Editing an antibody Fv against a bacterial plasmid stabilization protein

The target is a bacterial plasmid stabilization protein: MYKILIKKSAEKDIDGINEPYLSAIINDIESLKENPRNINVKKLVNKSNEYRLRVGDYRVLFFIEEEEKVIKISRVIHRKDAYK

The starting Fv is: VH: QVQLQESGPGLVKPSETLSLTCTVSGGDDSVSTSFWGWIRQPPGKGLEWIGSIYNGRSTYYNPSLKSRVTISVDTSKNQFSLKMNSMTAADTAVYYCARLRPWLQSELGPLPSFSIDYWGQGTLVTVSS VL: QSALTQPPSVSGAPGQRVAISCTGSSANIGGGYAVHWYQQLPRTAPKLLIYGNSKRPSGVPDRFSGSQSGTSASLVITGLQPEDEADYFCQSFDSNTKTQVFGTGTKVTVL

Predicted structure:
Amino acid sequence: MYKILIKKSAEKDIDGINEPYLSAIINDIESLKENPRNINVKKLVNKSNEYRLRVGDYRVLFFIEEEEKVIKISRVIHRKDAYK
Amino acid sequence: QVQLQESGPGLVKPSETLSLTCTVSGGDDSVSTSFWGWIRQPPGKGLEWIGSIYNGRSTYYNPSLKSRVTISVDTSKNQFSLKMNSMTAADTAVYYCARLRPWLQSELGPLPSFSIDYWGQGTLVTVSS
Amino acid sequence: QSALTQPPSVSGAPGQRVAISCTGSSANIGGGYAVHWYQQLPRTAPKLLIYGNSKRPSGVPDRFSGSQSGTSASLVITGLQPEDEADYFCQSFDSNTKTQVFGTGTKVTVL
Repeated sequence: MYKILIKKSAEKDIDGINEPYLSAIINDIESLKENPRNINVKKLVNKSNEYRLRVGDYRVLFFIEEEEKVIKISRVIHRKDAYK
Repeated sequence: QVQLQESGPGLVKPSETLSLTCTVSGGDDSVSTSFWGWIRQPPGKGLEWIGSIYNGRSTYYNPSLKSRVTISVDTSKNQFSLKMNSMTAADTAVYYCARLRPWLQSELGPLPSFSIDYWGQGTLVTVSS
Repeated sequence: QSALTQPPSVSGAPGQRVAISCTGSSANIGGGYAVHWYQQLPRTAPKLLIYGNSKRPSGVPDRFSGSQSGTSASLVITGLQPEDEADYFCQSFDSNTKTQVFGTGTKVTVL
């Protein structure tokens, strides 16, 4: 199983998100422990270990440190902002 | 605003099963889209966590209660429920249903902590013969 | 298992400052798990007062503040008002029991 760490930037992003979206995001982040490459995950183009998890209109940006089995959540942003 | 209302018997005999229901109304939440929980408070004492549910799946039970407790959801009525078997006098308490807001601190492990941002009014359950 | 430890009571005159400690362990507050605080007025349900160690929900006056250091947290009330007379509970997550844990509670009395 993978360990999930939340970066400070993602903590700040999460603080601004209202229910019911926050609970869905946290639940789907938890699912990454068992399968970090599930159907809602896409690898980012031109990145070696960076991924995005889709949760409704939100995108969870993370990267995987495979040797340590660590997932670091870097951002949680609305899909409109995900292409910047 | 989300509103939470507990319903169920105020008196339970020893060894019987407590059954409580929380009706969720107002707000945009449904019992399938947020974390919901149960907390109890013995009269004149502190608060004790019972457990939670998300999307029909029970999570994070208090280990001292886990063998006796079932939390479930009825999406058609927008309700969630607590069953607690084998009640004793020690289980006399005010029981609260609650909406939980998950909280993650940076660089911490994967399990969310919760703040409790909405509480029901509470219902006193007395266990007496 | 174990509750977070709080003083049973604190008191102050109107306008004074009171502080409520919440002492945990490396398994909860000391492990970096956030502390939340609740105010329970007499014969009412608790109400969220502080979350995420130091954040205030909308409608909570800025005379309430929270902080965390090491294995402990603190709730400070400045400019104490008569309506602040209540029970106060801290709460965190405990990684040993995998459950939410509450403090033992503190009664604030306004003299």

Nothing here is measured, and all structures and effects on binding are a model's predictions.

The first variant is H:R101H, in CDR-H3, where the arginine rests against target L22. (H: and L: mark the binder's heavy and light chains, target residues have no prefix, and each chain is numbered sequentially.) At first look, the edit seems to hurt predicted binding badly, and the starting design remains the incumbent. The variant cannot be placed reliably on the target, so there are no new contacts to read. Histidine is shorter and mostly neutral, and may lose both the reach to L22 and an attraction to the acidic D15 and E19 nearby.

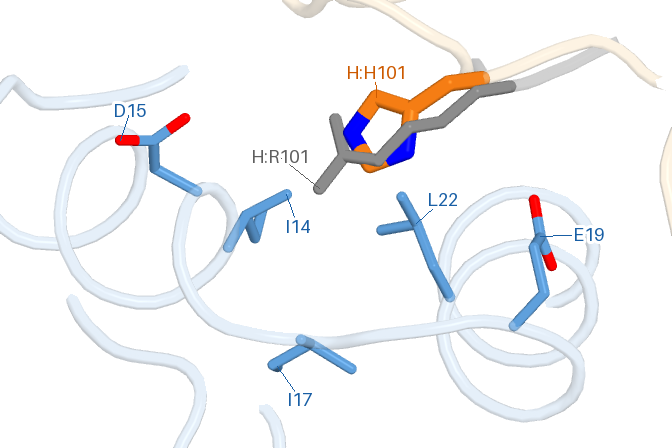
H:R101H beside target I14, D15, E19 and L22, with the old side chain gray, the new one orange and target residues blue. In every panel, a dashed line is a polar contact in that particular model; the text follows the consensus of the predictions, so the two can differ.

Next, H:P102L comes with H:L108F. The proline lies against L22 and I26, while the leucine only grazes L5. Against the incumbent, the pair is predicted to make a poorer binder, and it is dropped. No trustworthy pose emerges. Losing the proline could loosen CDR-H3 where it meets the target helix, but the two edits cannot be judged separately.

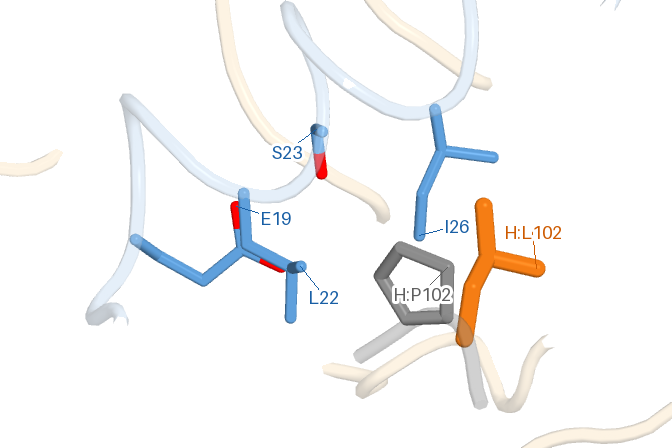
H:P102L with target E19, L22, S23 and I26.

H:R101Y puts an aromatic ring in place of the arginine on L22. The computed consequence for complex formation is a large loss, and the arginine stays. Again the binder finds no convincing placement. Tyrosine offers plenty of surface for a leucine, so bulk alone seems a poor substitute for a flexible, positively charged chain.

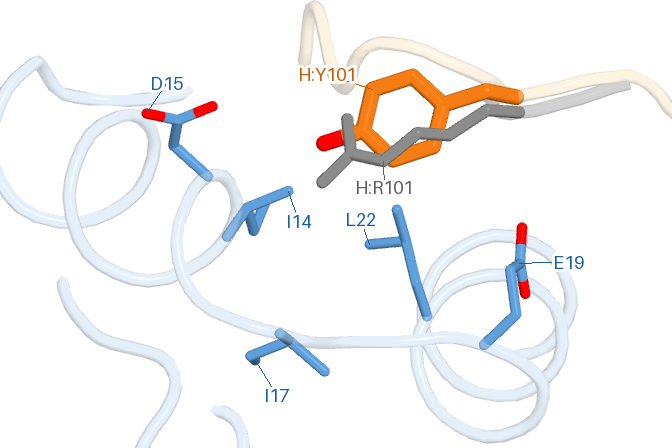
H:R101Y laid onto the earlier design's pose, near target I14, D15, E19 and L22.

H:G109E adds a side chain farther along CDR-H3, where glycine just brushes I4 on a target strand. In the model this seems to help binding, and the variant becomes the incumbent. The glutamate lies against K3, and H:P110 gains a backbone hydrogen bond to K33. An acid beside a lysine is a plausible match, although the contact appears as packing and no salt bridge is seen.

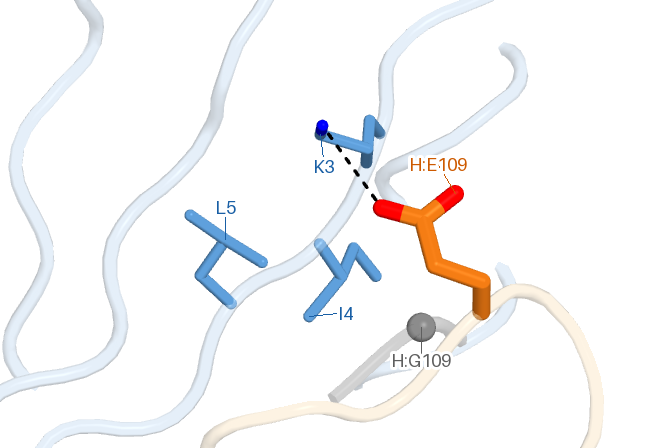
H:G109E with target K3, I4 and L5.

On that background, H:S34Y enlarges a CDR-H1 serine that scarcely reaches E19 and S23. The edit is predicted to give a better binder than the incumbent and is carried forward. The tyrosine settles against E19 and P20, while H:P102 loses its contact with L22. The ring probably covers surface at the start of the target helix that serine is too small to use.

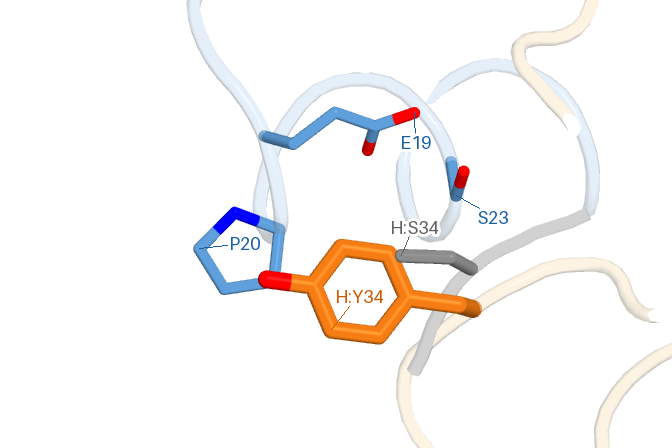
H:S34Y with target E19, P20 and S23.

H:R101Q and H:S106R arrive together. The arginine sits on L22, and the serine, also in CDR-H3, hydrogen-bonds to E11 and the backbone of I6. For complex formation the prediction is a large loss, so neither is kept. Glutamine still touches L22. The new arginine lies along I6, K7 and K8, bringing its charge close to that of K8, and L:K55 in CDR-L2 loses its salt bridge to D15. Repulsion at H:106 and the missing charge at H:101 could both contribute.

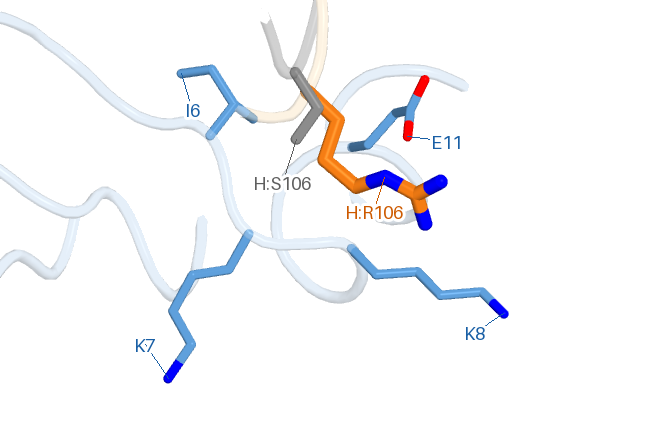
H:S106R with target I6, K7, K8 and E11.

H:P110A replaces the CDR-H3 proline that leans on K33 and hydrogen-bonds to it through the backbone. Modelled binding appears to benefit, and this is the new incumbent. The alanine packs against I4 and I6 and forms a backbone-to-backbone hydrogen bond with I4. Unlike proline, alanine has an amide hydrogen and a less restricted backbone, which may let the loop pair with the target strand. The gain comes even though H:Y34 leaves P20 and the salt bridge from L:K55 to D15 is lost.

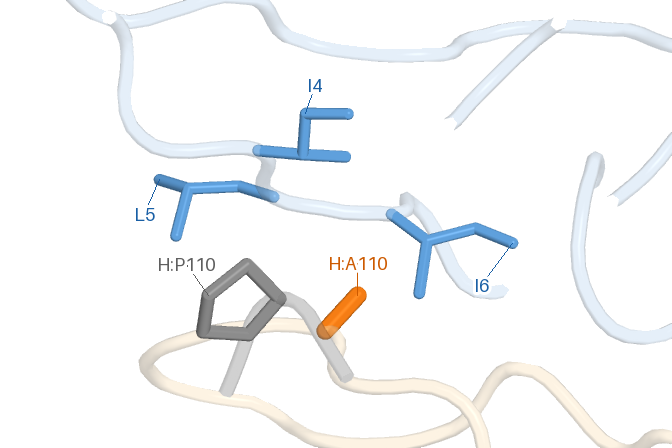
H:P110A with target I4, L5 and I6, the old binder laid onto the new pose.

H:R57E reverses a charge in CDR-H2. This arginine hydrogen-bonds to N27 in the starting design but has no stable partner in the incumbent. The edit is predicted to leave binding about the same and is not adopted. Glutamate finds no lasting contact either, which suggests that charge here matters little.

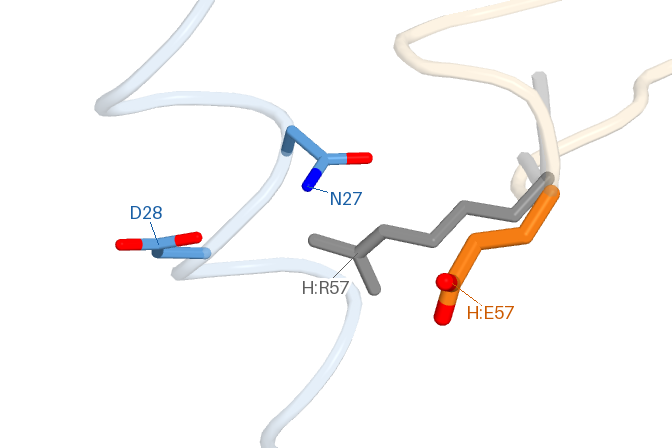
H:R57E with target N27 and D28.

H:L100F enlarges a CDR-H3 residue that only skims E19. The expected effect on complex formation is a loss, and the leucine is retained. Phenylalanine makes the same marginal contact, while in CDR-H2 H:Y54 picks up A24 and H:Y60 picks up E30. These contacts do not explain the result.

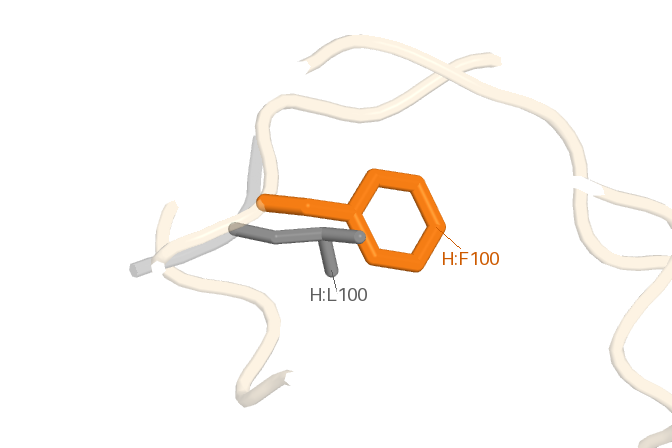
H:L100F, with no target residue close enough to be drawn.

H:R101V tries a short, branched hydrophobe in place of the arginine against L22. It seems to do severe harm to predicted binding, and the incumbent stands. Valine hardly reaches E19 or L22. Its chemistry should suit a leucine, but it apparently lacks the length, and it also gives up the charge.

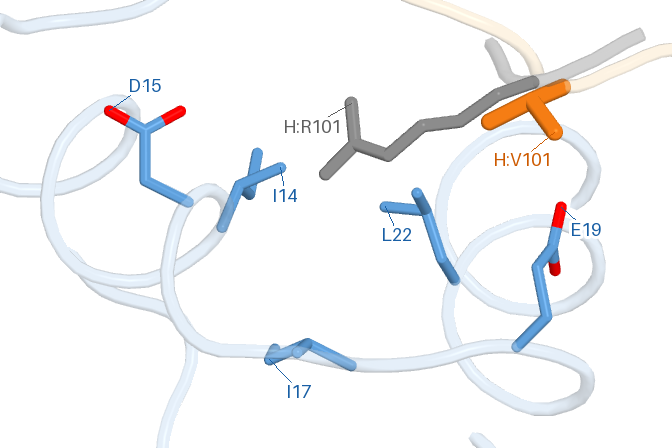
H:R101V with target I14, D15, E19 and L22.

H:R101P exchanges the same arginine, with its L22 contact, for a rigid ring. Compared with the incumbent, it is predicted to make a far poorer binder and is set aside. Proline rests on E19 instead of L22. Elsewhere H:Y34 regains P20, H:Y60 hydrogen-bonds to E30, and L:K55 recovers its salt bridge with D15. Those additions apparently cannot make up for the arginine, so a richer set of contacts need not mean a better design.

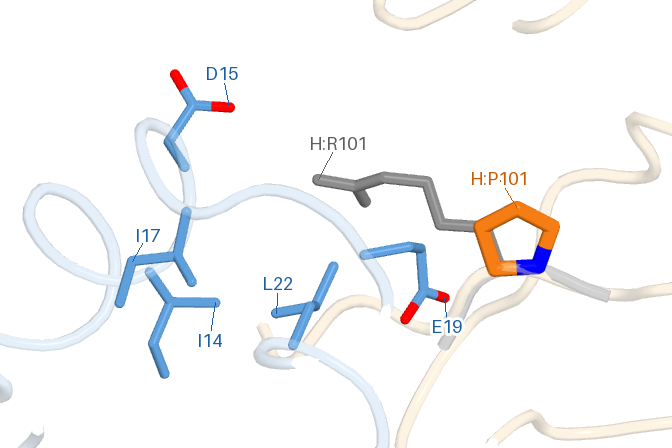
H:R101P with target I14, D15, E19 and L22.

H:F35A is then paired with H:R101Y, changing the CDR-H1 ring that sits on S23 along with the arginine on L22. The modelled result for the complex is a large loss, and both are discarded. There is no dependable pose to inspect. H:R101Y alone is already very damaging on the starting design, so this variant says little about H:F35 itself.

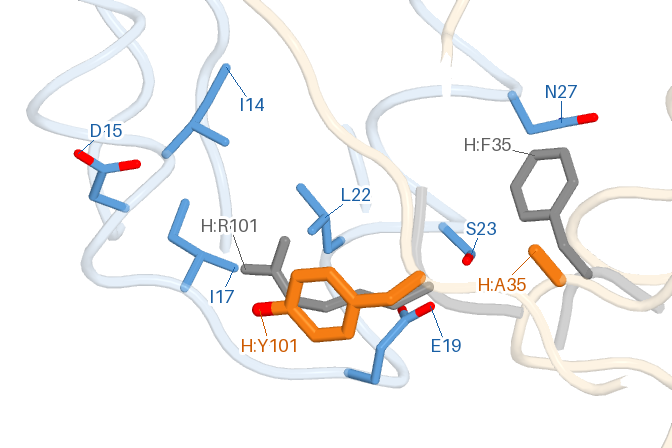
H:R101Y and H:F35A with target D15, E19, L22, S23 and N27.

H:R57L makes a hydrophobe of the CDR-H2 arginine, which still has no persistent contact. The edit seems neutral for computed binding, and the incumbent is unchanged. Leucine does not engage the target either. With basic, acidic and nonpolar side chains faring alike, the position probably lies outside the working interface.

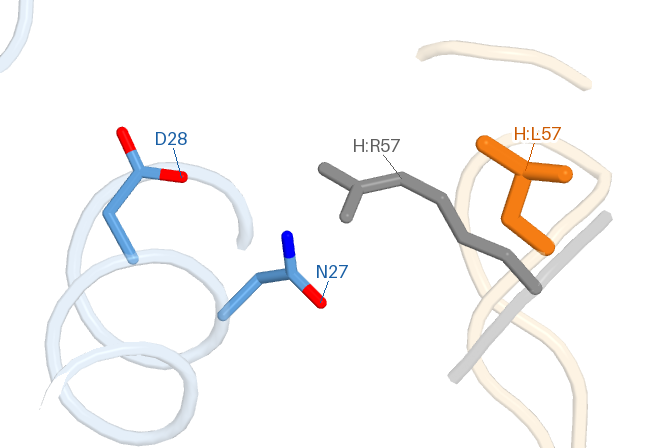
H:R57L with target N27 and D28.

H:Y54I changes the CDR-H2 tyrosine that lies across S23 and N27, one helical turn apart. Set against the incumbent, the variant is predicted to bind far more poorly, so the tyrosine stays. Isoleucine keeps N27 but loses S23, while H:Y34 regains P20. A broad, flat ring can likely span both turns in a way that a compact, branched side chain cannot.

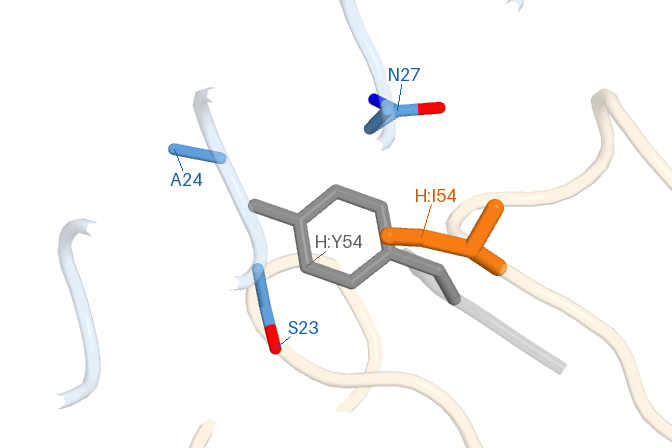
H:Y54I with target S23, A24 and N27.

H:L111H and H:P112V alter neighbors in CDR-H3. The leucine makes only glancing contact with K33, and the proline rests on E30. Their predicted consequence for complex formation is a gain, and both pass into the incumbent. Histidine has no regular partner, but valine touches I26 as well as E30, and H:Y60 gains a hydrogen bond to E30. Added hydrophobic packing on I26 is an attractive explanation, though neither edit is tested alone and either could reshape the loop.

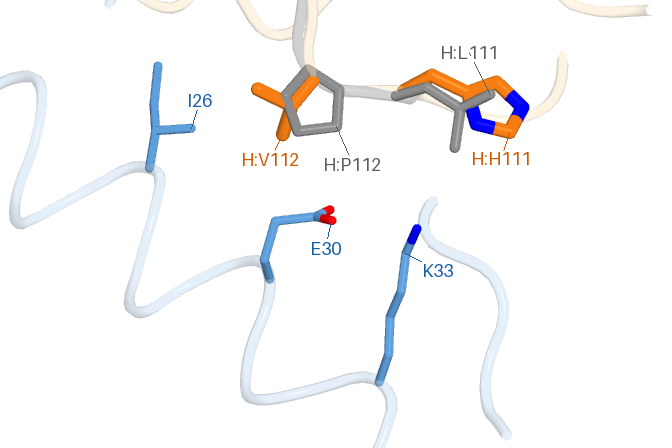
H:P112V and H:L111H with target I26, E30 and K33.

H:S106K lengthens the serine whose backbone now hydrogen-bonds to E11. It seems to hurt binding in the model and is not kept. Lysine preserves that bond and adds nothing, so the contacts alone do not account for the loss. As with arginine here, a long cation may be unwelcome near K7 and K8.

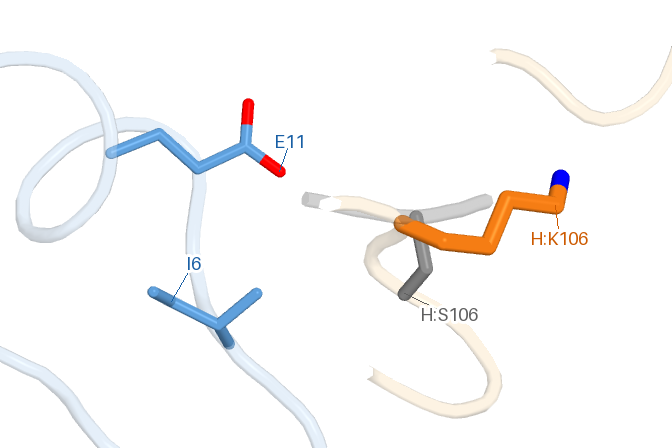
H:S106K with target I6 and E11.

The best design overall carries H:S34Y, H:G109E, H:P110A, H:L111H and H:P112V. It has a confidently modelled interface and is predicted to bind far better than the start: VH: QVQLQESGPGLVKPSETLSLTCTVSGGDDSVSTYFWGWIRQPPGKGLEWIGSIYNGRSTYYNPSLKSRVTISVDTSKNQFSLKMNSMTAADTAVYYCARLRPWLQSELEAHVSFSIDYWGQGTLVTVSS VL: QSALTQPPSVSGAPGQRVAISCTGSSANIGGGYAVHWYQQLPRTAPKLLIYGNSKRPSGVPDRFSGSQSGTSASLVITGLQPEDEADYFCQSFDSNTKTQVFGTGTKVTVL

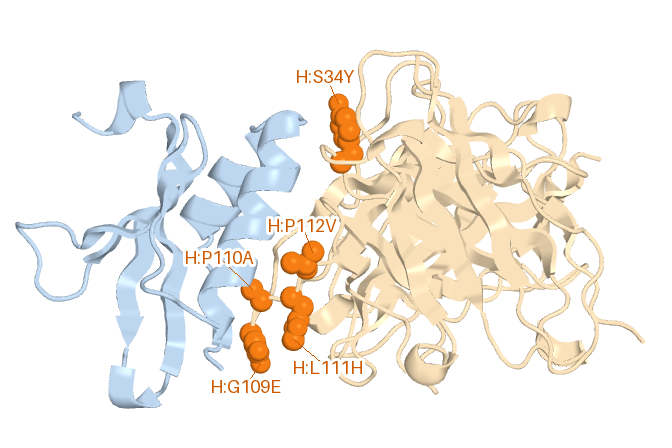
The whole final complex, with the target pale blue, the binder pale orange and the side chains that differ from the start as orange spheres.

The predictions favor a binder whose heavy chain covers the target's helical face from L22 to E30 while CDR-H3 runs along the strand from K3 to I6. On the helix, the clearest preference is for arginine at H:101, against L22, probably for its length and charge together. Tyrosine is favored at H:54, across S23 and N27, and at H:34, against the adjoining E19. H:P102, H:L104 and H:V112 gather around I26, with H:L104 also reaching I6, I14 and I29, which suggests keeping this group nonpolar. H:F35 on S23, H:Y60 on E30 and H:Q105 on E11 add further contacts, although none of these six positions is tested alone.

Along the strand, the predictions favor glutamate at H:109 beside K3 and alanine at H:110, whose backbone can pair with I4. Near E11, a small, neutral serine suits H:106. The things to avoid are replacing H:R101, trading the H:Y54 ring for a branched aliphatic side chain, putting a long cation at H:106 and enlarging H:L100 to phenylalanine. The combination of H:P102L and H:L108F is also disfavored. Little is expected from changing H:57, and the salt bridge from L:K55 to D15 appears dispensable.